The binder covers a patch where beta strands run alongside helices on BSF38_05533, a UPF0235 protein from Planctomycetota. Small and hydrophobic side chains make up much of this surface, with charged ones nearby.

The target sequence, which may be one domain of the protein, is: MIELTQAKNGVIVPVNAQPGARRNAIVGERAGAIRVAVTAAPDKGKANAAILELLAEALECRPSEIGLVSGETARQKRVLLVGLTVDEAARRIARALPASEPSSPAAGSS

The starting design is a minibinder of 74 residues: QRKFTEEEIEELRIEFFVLNSEYNKKFEKKGIKISIEKGYSIFMFLARKIKKPGEIEKIYEEYKKFLEKILKNN

Folding the sequences together gives this model.
């Protein structure tokens, strides 16, 4: 489950960045954070831009409604979604995460 | 100029993105584009000139005045 934080006029979403991947993608959740793989070169600005672009598209936010608020050089980042409630952000995140098995490790579903 | 703590920087970034989102809707109606990176640099420049990073409302108002000037001049 993603650990969302209510901010004054939006929602803070924890993100864990995995640079050096073959494709830009939202790959799941880990430790309460959205896990995002990016292809970007060592230029940290390019990786951050790719993450924000992926999230904006997947979470149905305008580019002006999403921004990096901490973790500019770290793998653990905090992203603000302007104008959303925690409940709405959670619903959009659930739709954006890769299709997966049920929340329990129930037998053989894949 | 004083250094901001990591917590203060996060607060400043939050306020910047909220304000930028509000004005971006108005800018789009007029065909005006300001890069988020340039807007953030201007916002942080103003923040450092005020010399009291805990006074986020004052920084917010100064940046808002800047954005209003852009609307009026276009």
């Amino acid at each position: 489950m993603i650990e969302l934080t209510q901010a004054k006029n939006g929602v803070i979403v924890p993100v864990n960045a995995q640079p050096g991947a073959r494709r830009n993608a939202i790959v799941g959740e880990r430790a309460g954070a959205i896990r995002v793989a990016v292809t970007a070169a060592p230029d940290k600005g390019k990786a951050n831009a790719a993450i924000l672009e992926l999230l904006a598209e997947a979470l149905e936010c305008r580019p002006s409604e999403i921004g990096l608020v901490s973790g500019e050089t770290a793998r653990q980042k905090r992203v603000l979604l302007v104008g959303l409630t925690v409940d709405e952000a959670a619903r959009r995140i659930a739709r954006a995460l890769p299709a997966s098995e049920p929340s329990s490790p129930a037998a053989g579903s894949s | 100029q004083r250094k901001f703590t990591e917590e203060e920087i996060e607060e400043l970034r939050i306020e910047f993105f909220v304000l930028n989102s509000e004005y971006n809707k108005k800018f789009e109606k007029k065909g005006i584009k300001i890069s988020i990176e340039k807007g953030y640099s201007i916002f942080m420049f103003l923040a450092r000139k005020i010399k009291k990073p805990g006074e986020i409302e004052k920084i917010y108002e100064e940046y808002k005045k800047f954005l209003e000037k852009i609307l009026k001049n276009n």

All structures and binding effects here are a model's predictions, and experiments might tell a different story.

At the start, the binder relies on helix 1. Its E10, R13, I14 and F17 gather around target V69, while its E10, R13 and E28 form salt bridges with target R78, E72 and R62, respectively. Each mutant is made from the parent, the best design so far. Residues belong to the binder unless marked as the target's.

What does S41N+P53Y do, at two positions with no lasting target contact? The ranking hardly moves, and the parent stays. Neither new side chain engages the target, which probably explains the result, although E15 now meets target K8.

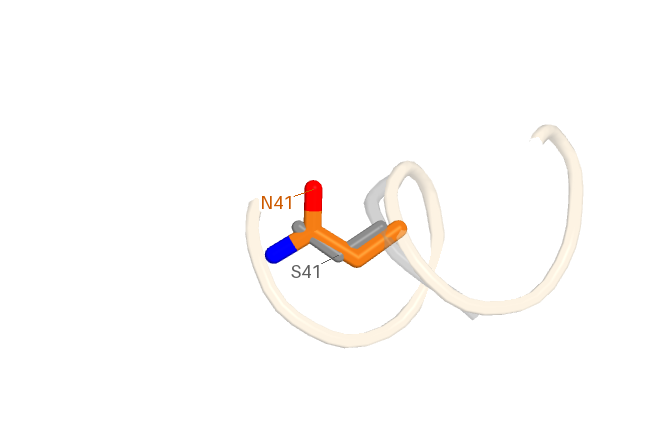
S41N, with no target residue near enough to draw; close-ups show old side chains in gray, new ones in orange and target residues in blue. The close-ups each come from a single predicted structure, whose polar contacts are dashed; the text follows the consensus of the predictions, so the two can differ.

How does V18I+N24I fare, when V18 rests on target N9 and N24 hydrogen-bonds to target S64? It ranks about level with the parent and is set aside. Both isoleucines keep the same neighbors, but the hydrogen bond goes, suggesting that it is dispensable or offset by packing.

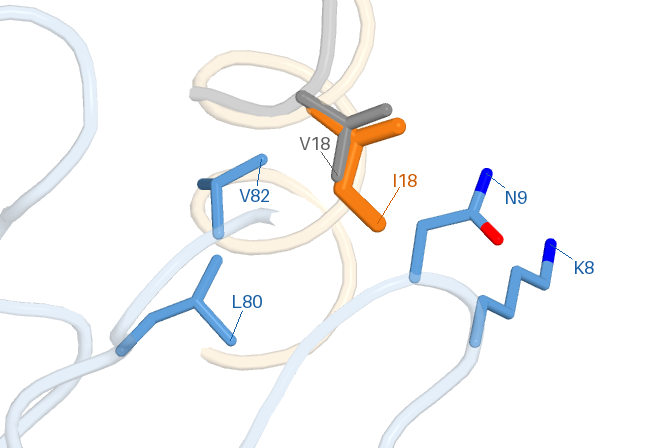
V18I beside target K8, N9, L80 and V82.

What if the residue bonded to target S64 changes along with three that lack steady contacts, in N24I+E37P+A47V+I56V? This mutant ranks better and becomes the parent. I24 stays against target S64, and P37 in helix 2 settles on target A49 and E53. The binder shifts, moving F17 from target V69 toward target S64 and E65. Proline may help by replacing a negative charge near target E53 with a compact nonpolar ring, though its effect is not isolated.

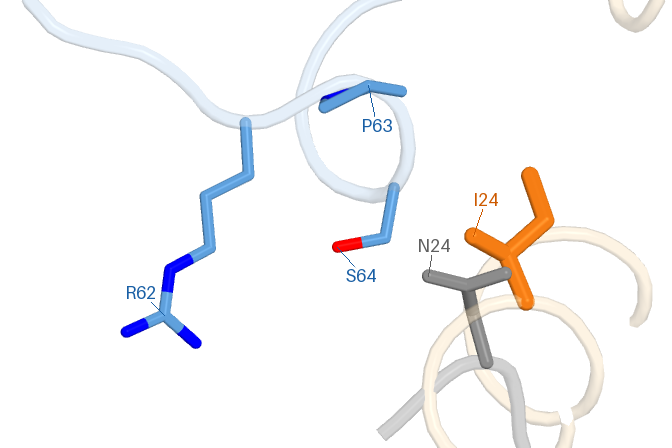
N24I beside target R62, P63 and S64.

I14 lies against target I12, V69 and L80, V18 against target N9, and P37 against target A49 and E53, while F43 grazes target L68. What follows from I14E+V18E+P37E+F43Y? The mutant is far less likely to bind, by the model, and cannot be placed reliably. Burying a charge in the hydrophobic surroundings of position 14 is one plausible cause.

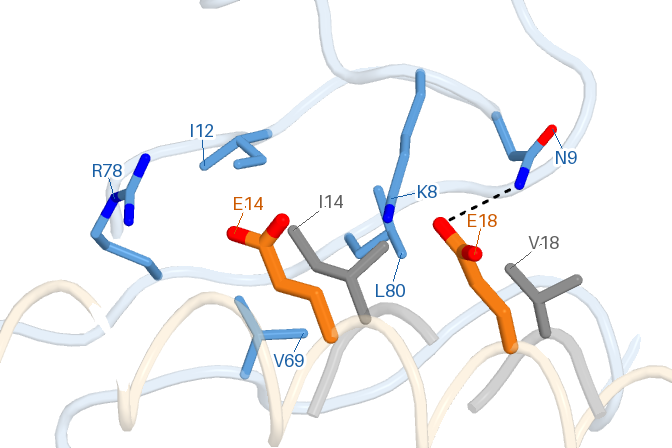
I14E+V18E among target N9, I12, V69, R78 and L80.

Does V18I+K72E matter, with V18 on target N9 and K72 holding no steady contact? The predicted effect is neutral, so the parent is kept. I18 meets the same target residue and position 72 remains free, so the extra methylene seems to add little here.

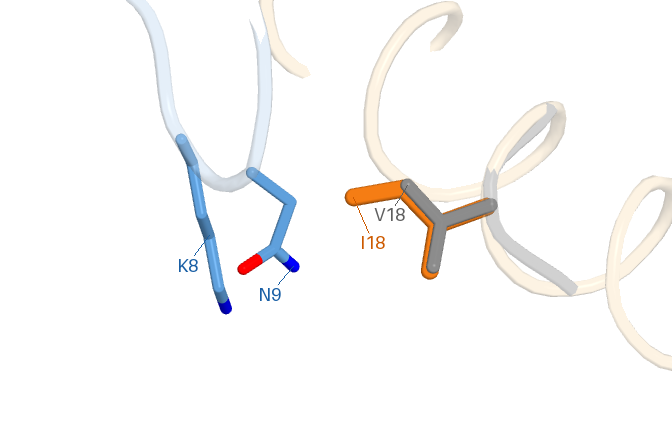
V18I beside target K8 and N9.

Where does E15M+I24N+P37E+I59V lead, given that I24 touches target S64, P37 touches target A49 and E53, and the other two have no regular partner? It ranks worse. N24 still reaches target S64, but E37 loses proline's contacts, and the binder shifts so that F17 returns to target V69. Since N24I made no evident difference earlier, this reversal points tentatively to P37 as a support for the parent's orientation.

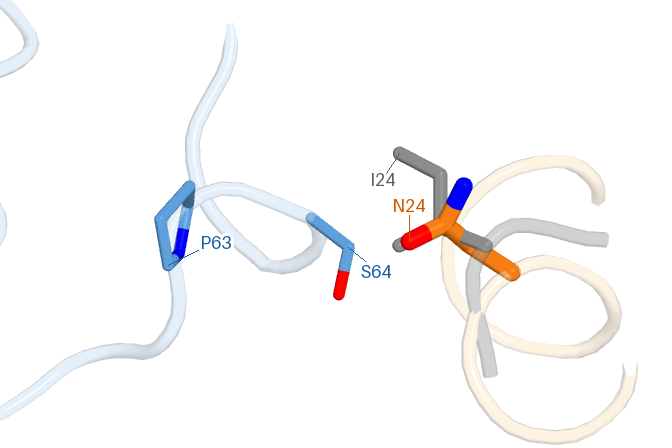
I24N beside target P63 and S64.

S21, I24 and K25 surround target S64, with S21 hydrogen-bonding to its backbone, while K51 is outside the interface. How does S21Y+I24E+K25E+K51E compare? It is a far poorer predicted binder. Y21 leans on target E65 and V82 without the hydrogen bond, E24 only brushes target S64, and I36 lets go of target L52, E53 and P63. E25 gains a salt bridge to target R62 but sits near target E65, so repulsion and lost contacts may outweigh that gain.

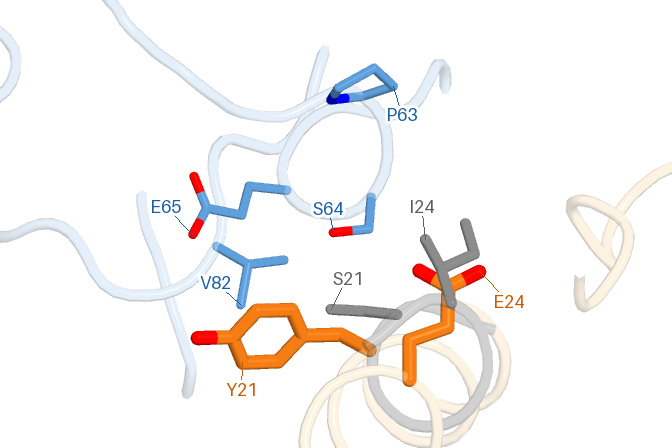
S21Y+I24E beside target P63, S64, E65 and V82.

What about E10I+F17Y+V18L+E28N? In the parent, E10 pairs with target R78, F17 spreads over target S64 through G67, L80 and V82, V18 meets target N9, and E28 skims target P63. The mutations are predicted to destabilize the complex severely, and no trustworthy arrangement emerges. Losing the salt bridge or forcing a hydroxyl into F17's snug site could each contribute.

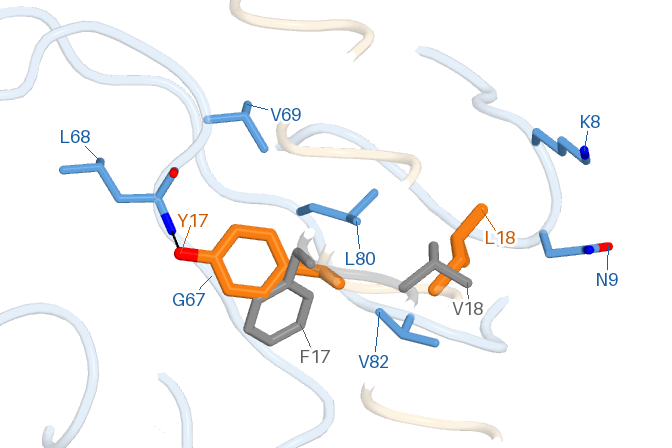
F17Y+V18L among target N9, G67, V69, L80 and V82.

I34 and F43 make only glancing contact, with target P63 and L68 respectively. Does I34L+F43Y register? The predicted effect is negative. L34 loses its contact, Y43 still grazes target L68, and R13 gains a hydrogen bond to the backbone of target V69. However, F17, S21 and K25 all stop packing against target S64, so the cost may be indirect.

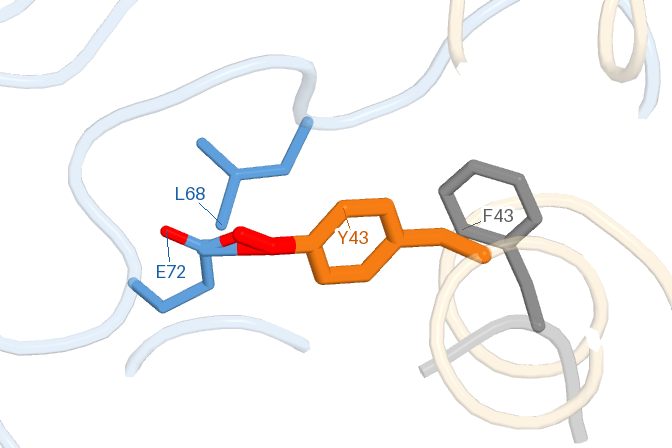
F43Y beside target L68 and E72.

What happens when F17A+I24E+K25E+P37E replaces the ring lying across target G67 and its neighbors, two residues on target S64, and the proline on target A49 and E53? The mutant ranks far worse, with no dependable placement. Alanine probably leaves a gap, and the glutamates may be repelled by target E53 and E65, but these effects cannot be separated.

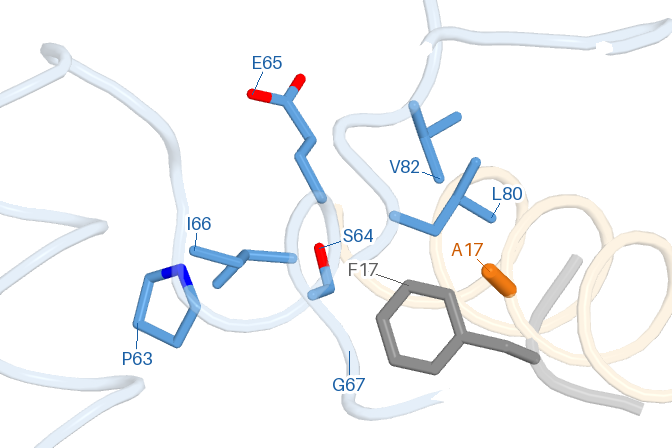
F17A beside target P63 through G67, L80 and V82.

How does V18I+N20Q turn out, pairing the position on target N9 with one that has no steady partner? It is a better predicted binder and takes over as parent. I18 keeps target N9, Q20 stays unengaged, and F17 loses touch with target E65. Both earlier V18I mutants were neutral, which hints at Q20 or the combination, but the contacts do not explain the gain.

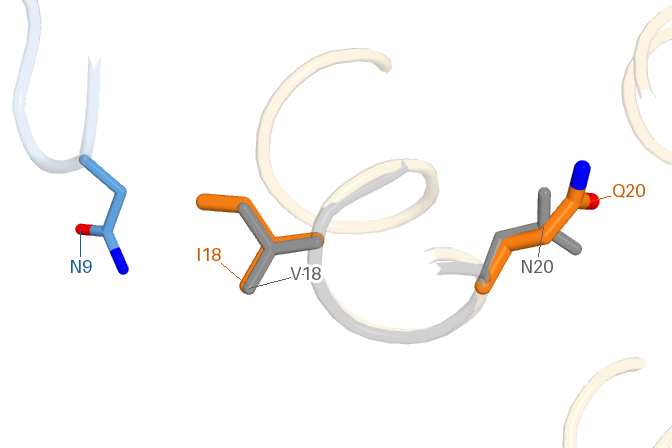
V18I+N20Q with target N9.

R13 forms a salt bridge with target E72, S21 bonds to the backbone of target S64, I34 brushes target P63, and P37 sits on target A49 and E53. What comes of R13K+S21N+I34K+P37Y? By the model, binding becomes far less likely, and the binder's position is uncertain. Larger side chains may not fit at positions 21 and 37, and lysine may not reproduce arginine's pairing.

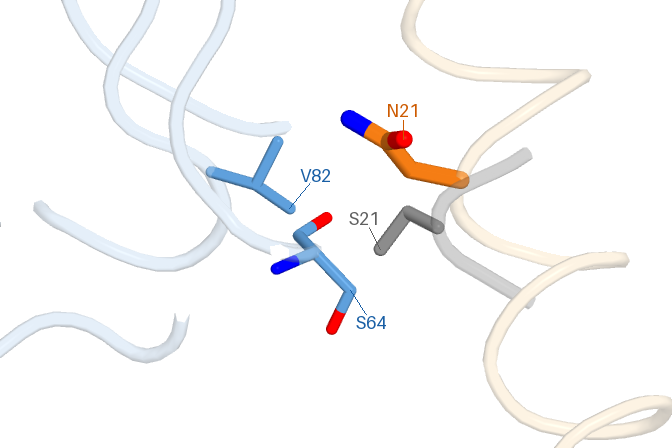
S21N beside target S64 and V82.

Neither L46 nor I59 holds a contact with the target, so what does L46F+I59V do? It is predicted to stabilize the complex and becomes the parent. Both new residues remain off the interface, while I18 gains target V82 and I36 loses target A56. Repacking between the binder's helices might adjust its binding face, though the contacts leave the cause unclear.

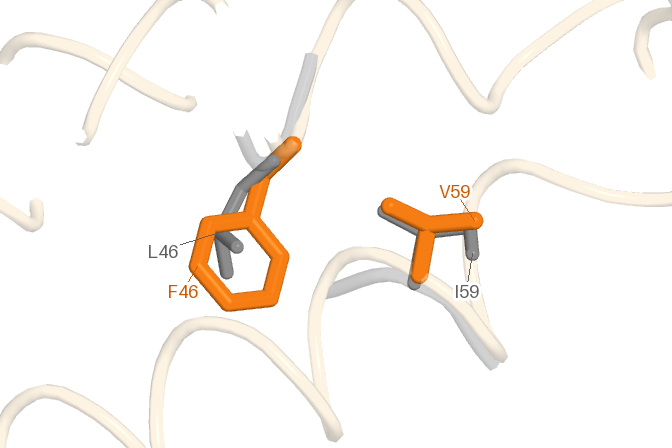
L46F+I59V, with no target residue near enough to draw.

And I14E+I24N+I36L+F43Y? Beforehand, I14 touches target V69, I24 target P63 and S64, and I36 target L52, E53 and P63, while F43 skims target L68. The predicted effect is strongly negative, leaving no reliable structure of the complex. A charge beside target V69 is again a suspect, although both I14E mutants also carry F43Y, itself part of another poorer mutant.

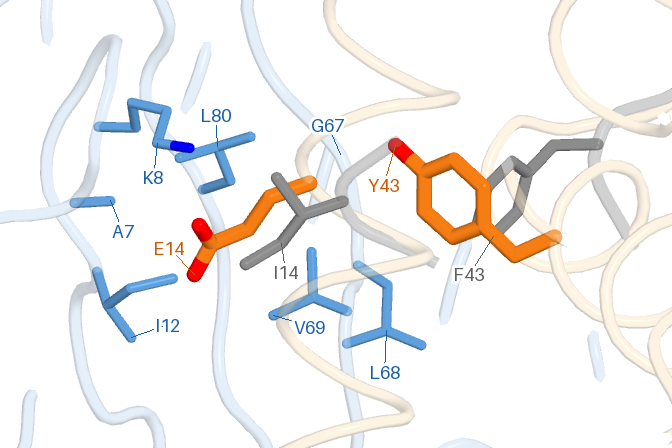
I14E+F43Y among target I12, G67, L68, V69 and L80.

I14 rests on target V69, while Y40 covers target G45, N48, A49, L52 and L68 and hydrogen-bonds to that asparagine. How does I14F+Y40I rank? It comes out far worse. F14 meets target A7 and L80 instead, I40 keeps only target A49 and L52, and E10, I24 and K25 each lose packing. Isoleucine lacks tyrosine's reach and hydroxyl, a likely cost, though the bulkier F14 may share the blame.

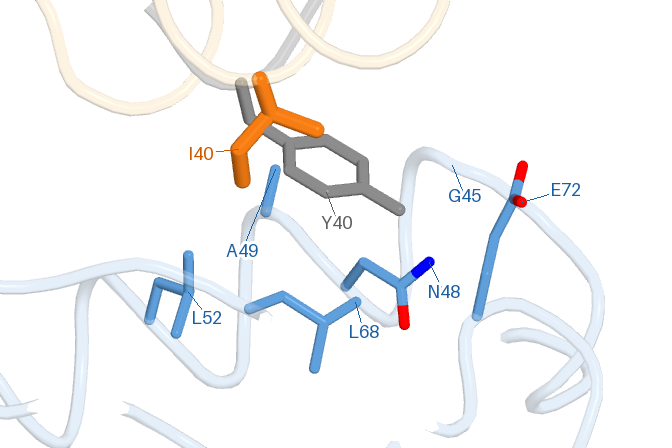
Y40I among target G45, N48, A49, L52 and L68.

What does E28Y+Y40T bring, changing that same tyrosine and a glutamate in light contact with target R62 and P63? The result is a much poorer predicted binder. T40 has no lasting contact, Y28 merely grazes target S64, and the binder shifts, with I18, S21 and I24 losing packing. Threonine seems too short to stand in for tyrosine. Both replacements of Y40 thus point to its importance, though neither comes alone.

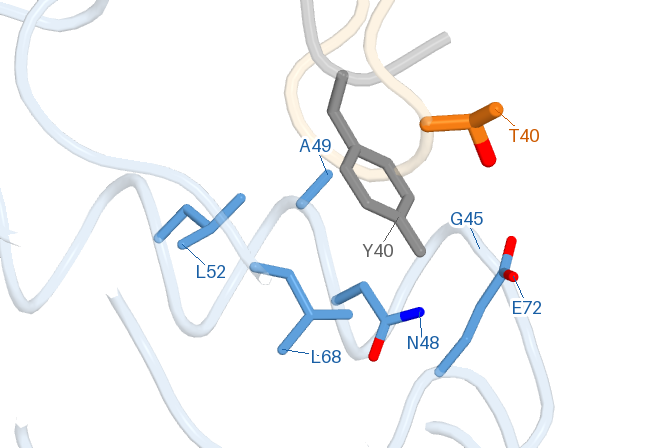
Y40T among target G45, N48, A49, L52 and L68.

The best design overall is the parent produced by L46F+I59V. It carries V18I+N20Q+N24I+E37P+L46F+A47V+I56V+I59V, ranks far better than the start, and has a confidently predicted interface.

Its sequence is: QRKFTEEEIEELRIEFFILQSEYIKKFEKKGIKISIPKGYSIFMFFVRKIKKPGEVEKVYEEYKKFLEKILKNN

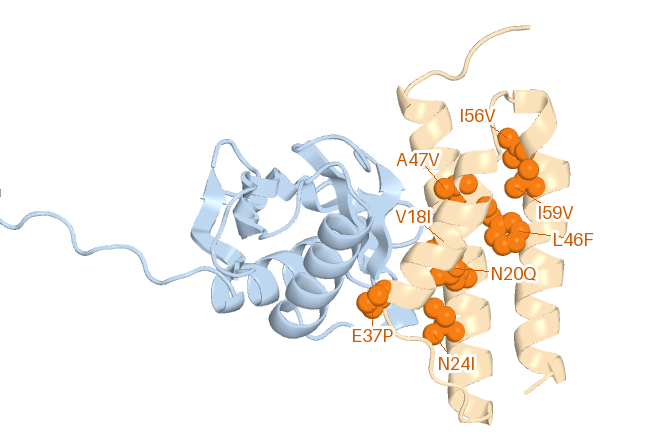
The whole final complex, with the target in pale blue, the binder in pale orange and side chains that differ from the start as orange spheres.

Against this target, the predictions favor a binder that engages with two helices. On helix 1, they favor aliphatic I14 on target V69, the nonpolar ring of F17 over target I66, G67 and V82, and I18 on target N9 and V82. E10 and R13 supply charges complementary to target R78 and E72. A small serine at position 21 bonds to the backbone of target S64, with I24 and K25 packed alongside.

On helix 2, the favored residues are hydrophobic I36 on target L52, E53 and P63, compact P37 on target A49 and E53, and a long, hydrogen-bonding tyrosine at position 40 reaching target N48. M44 adds packing against target E72.

Because the mutations come in groups, the warnings are inferences. The predictions argue against glutamate at positions 14, 24, 25 and 37, added bulk at 21 and 37, tyrosine at 17 or 43, and shrinking the aromatic side chains at 17 and 40.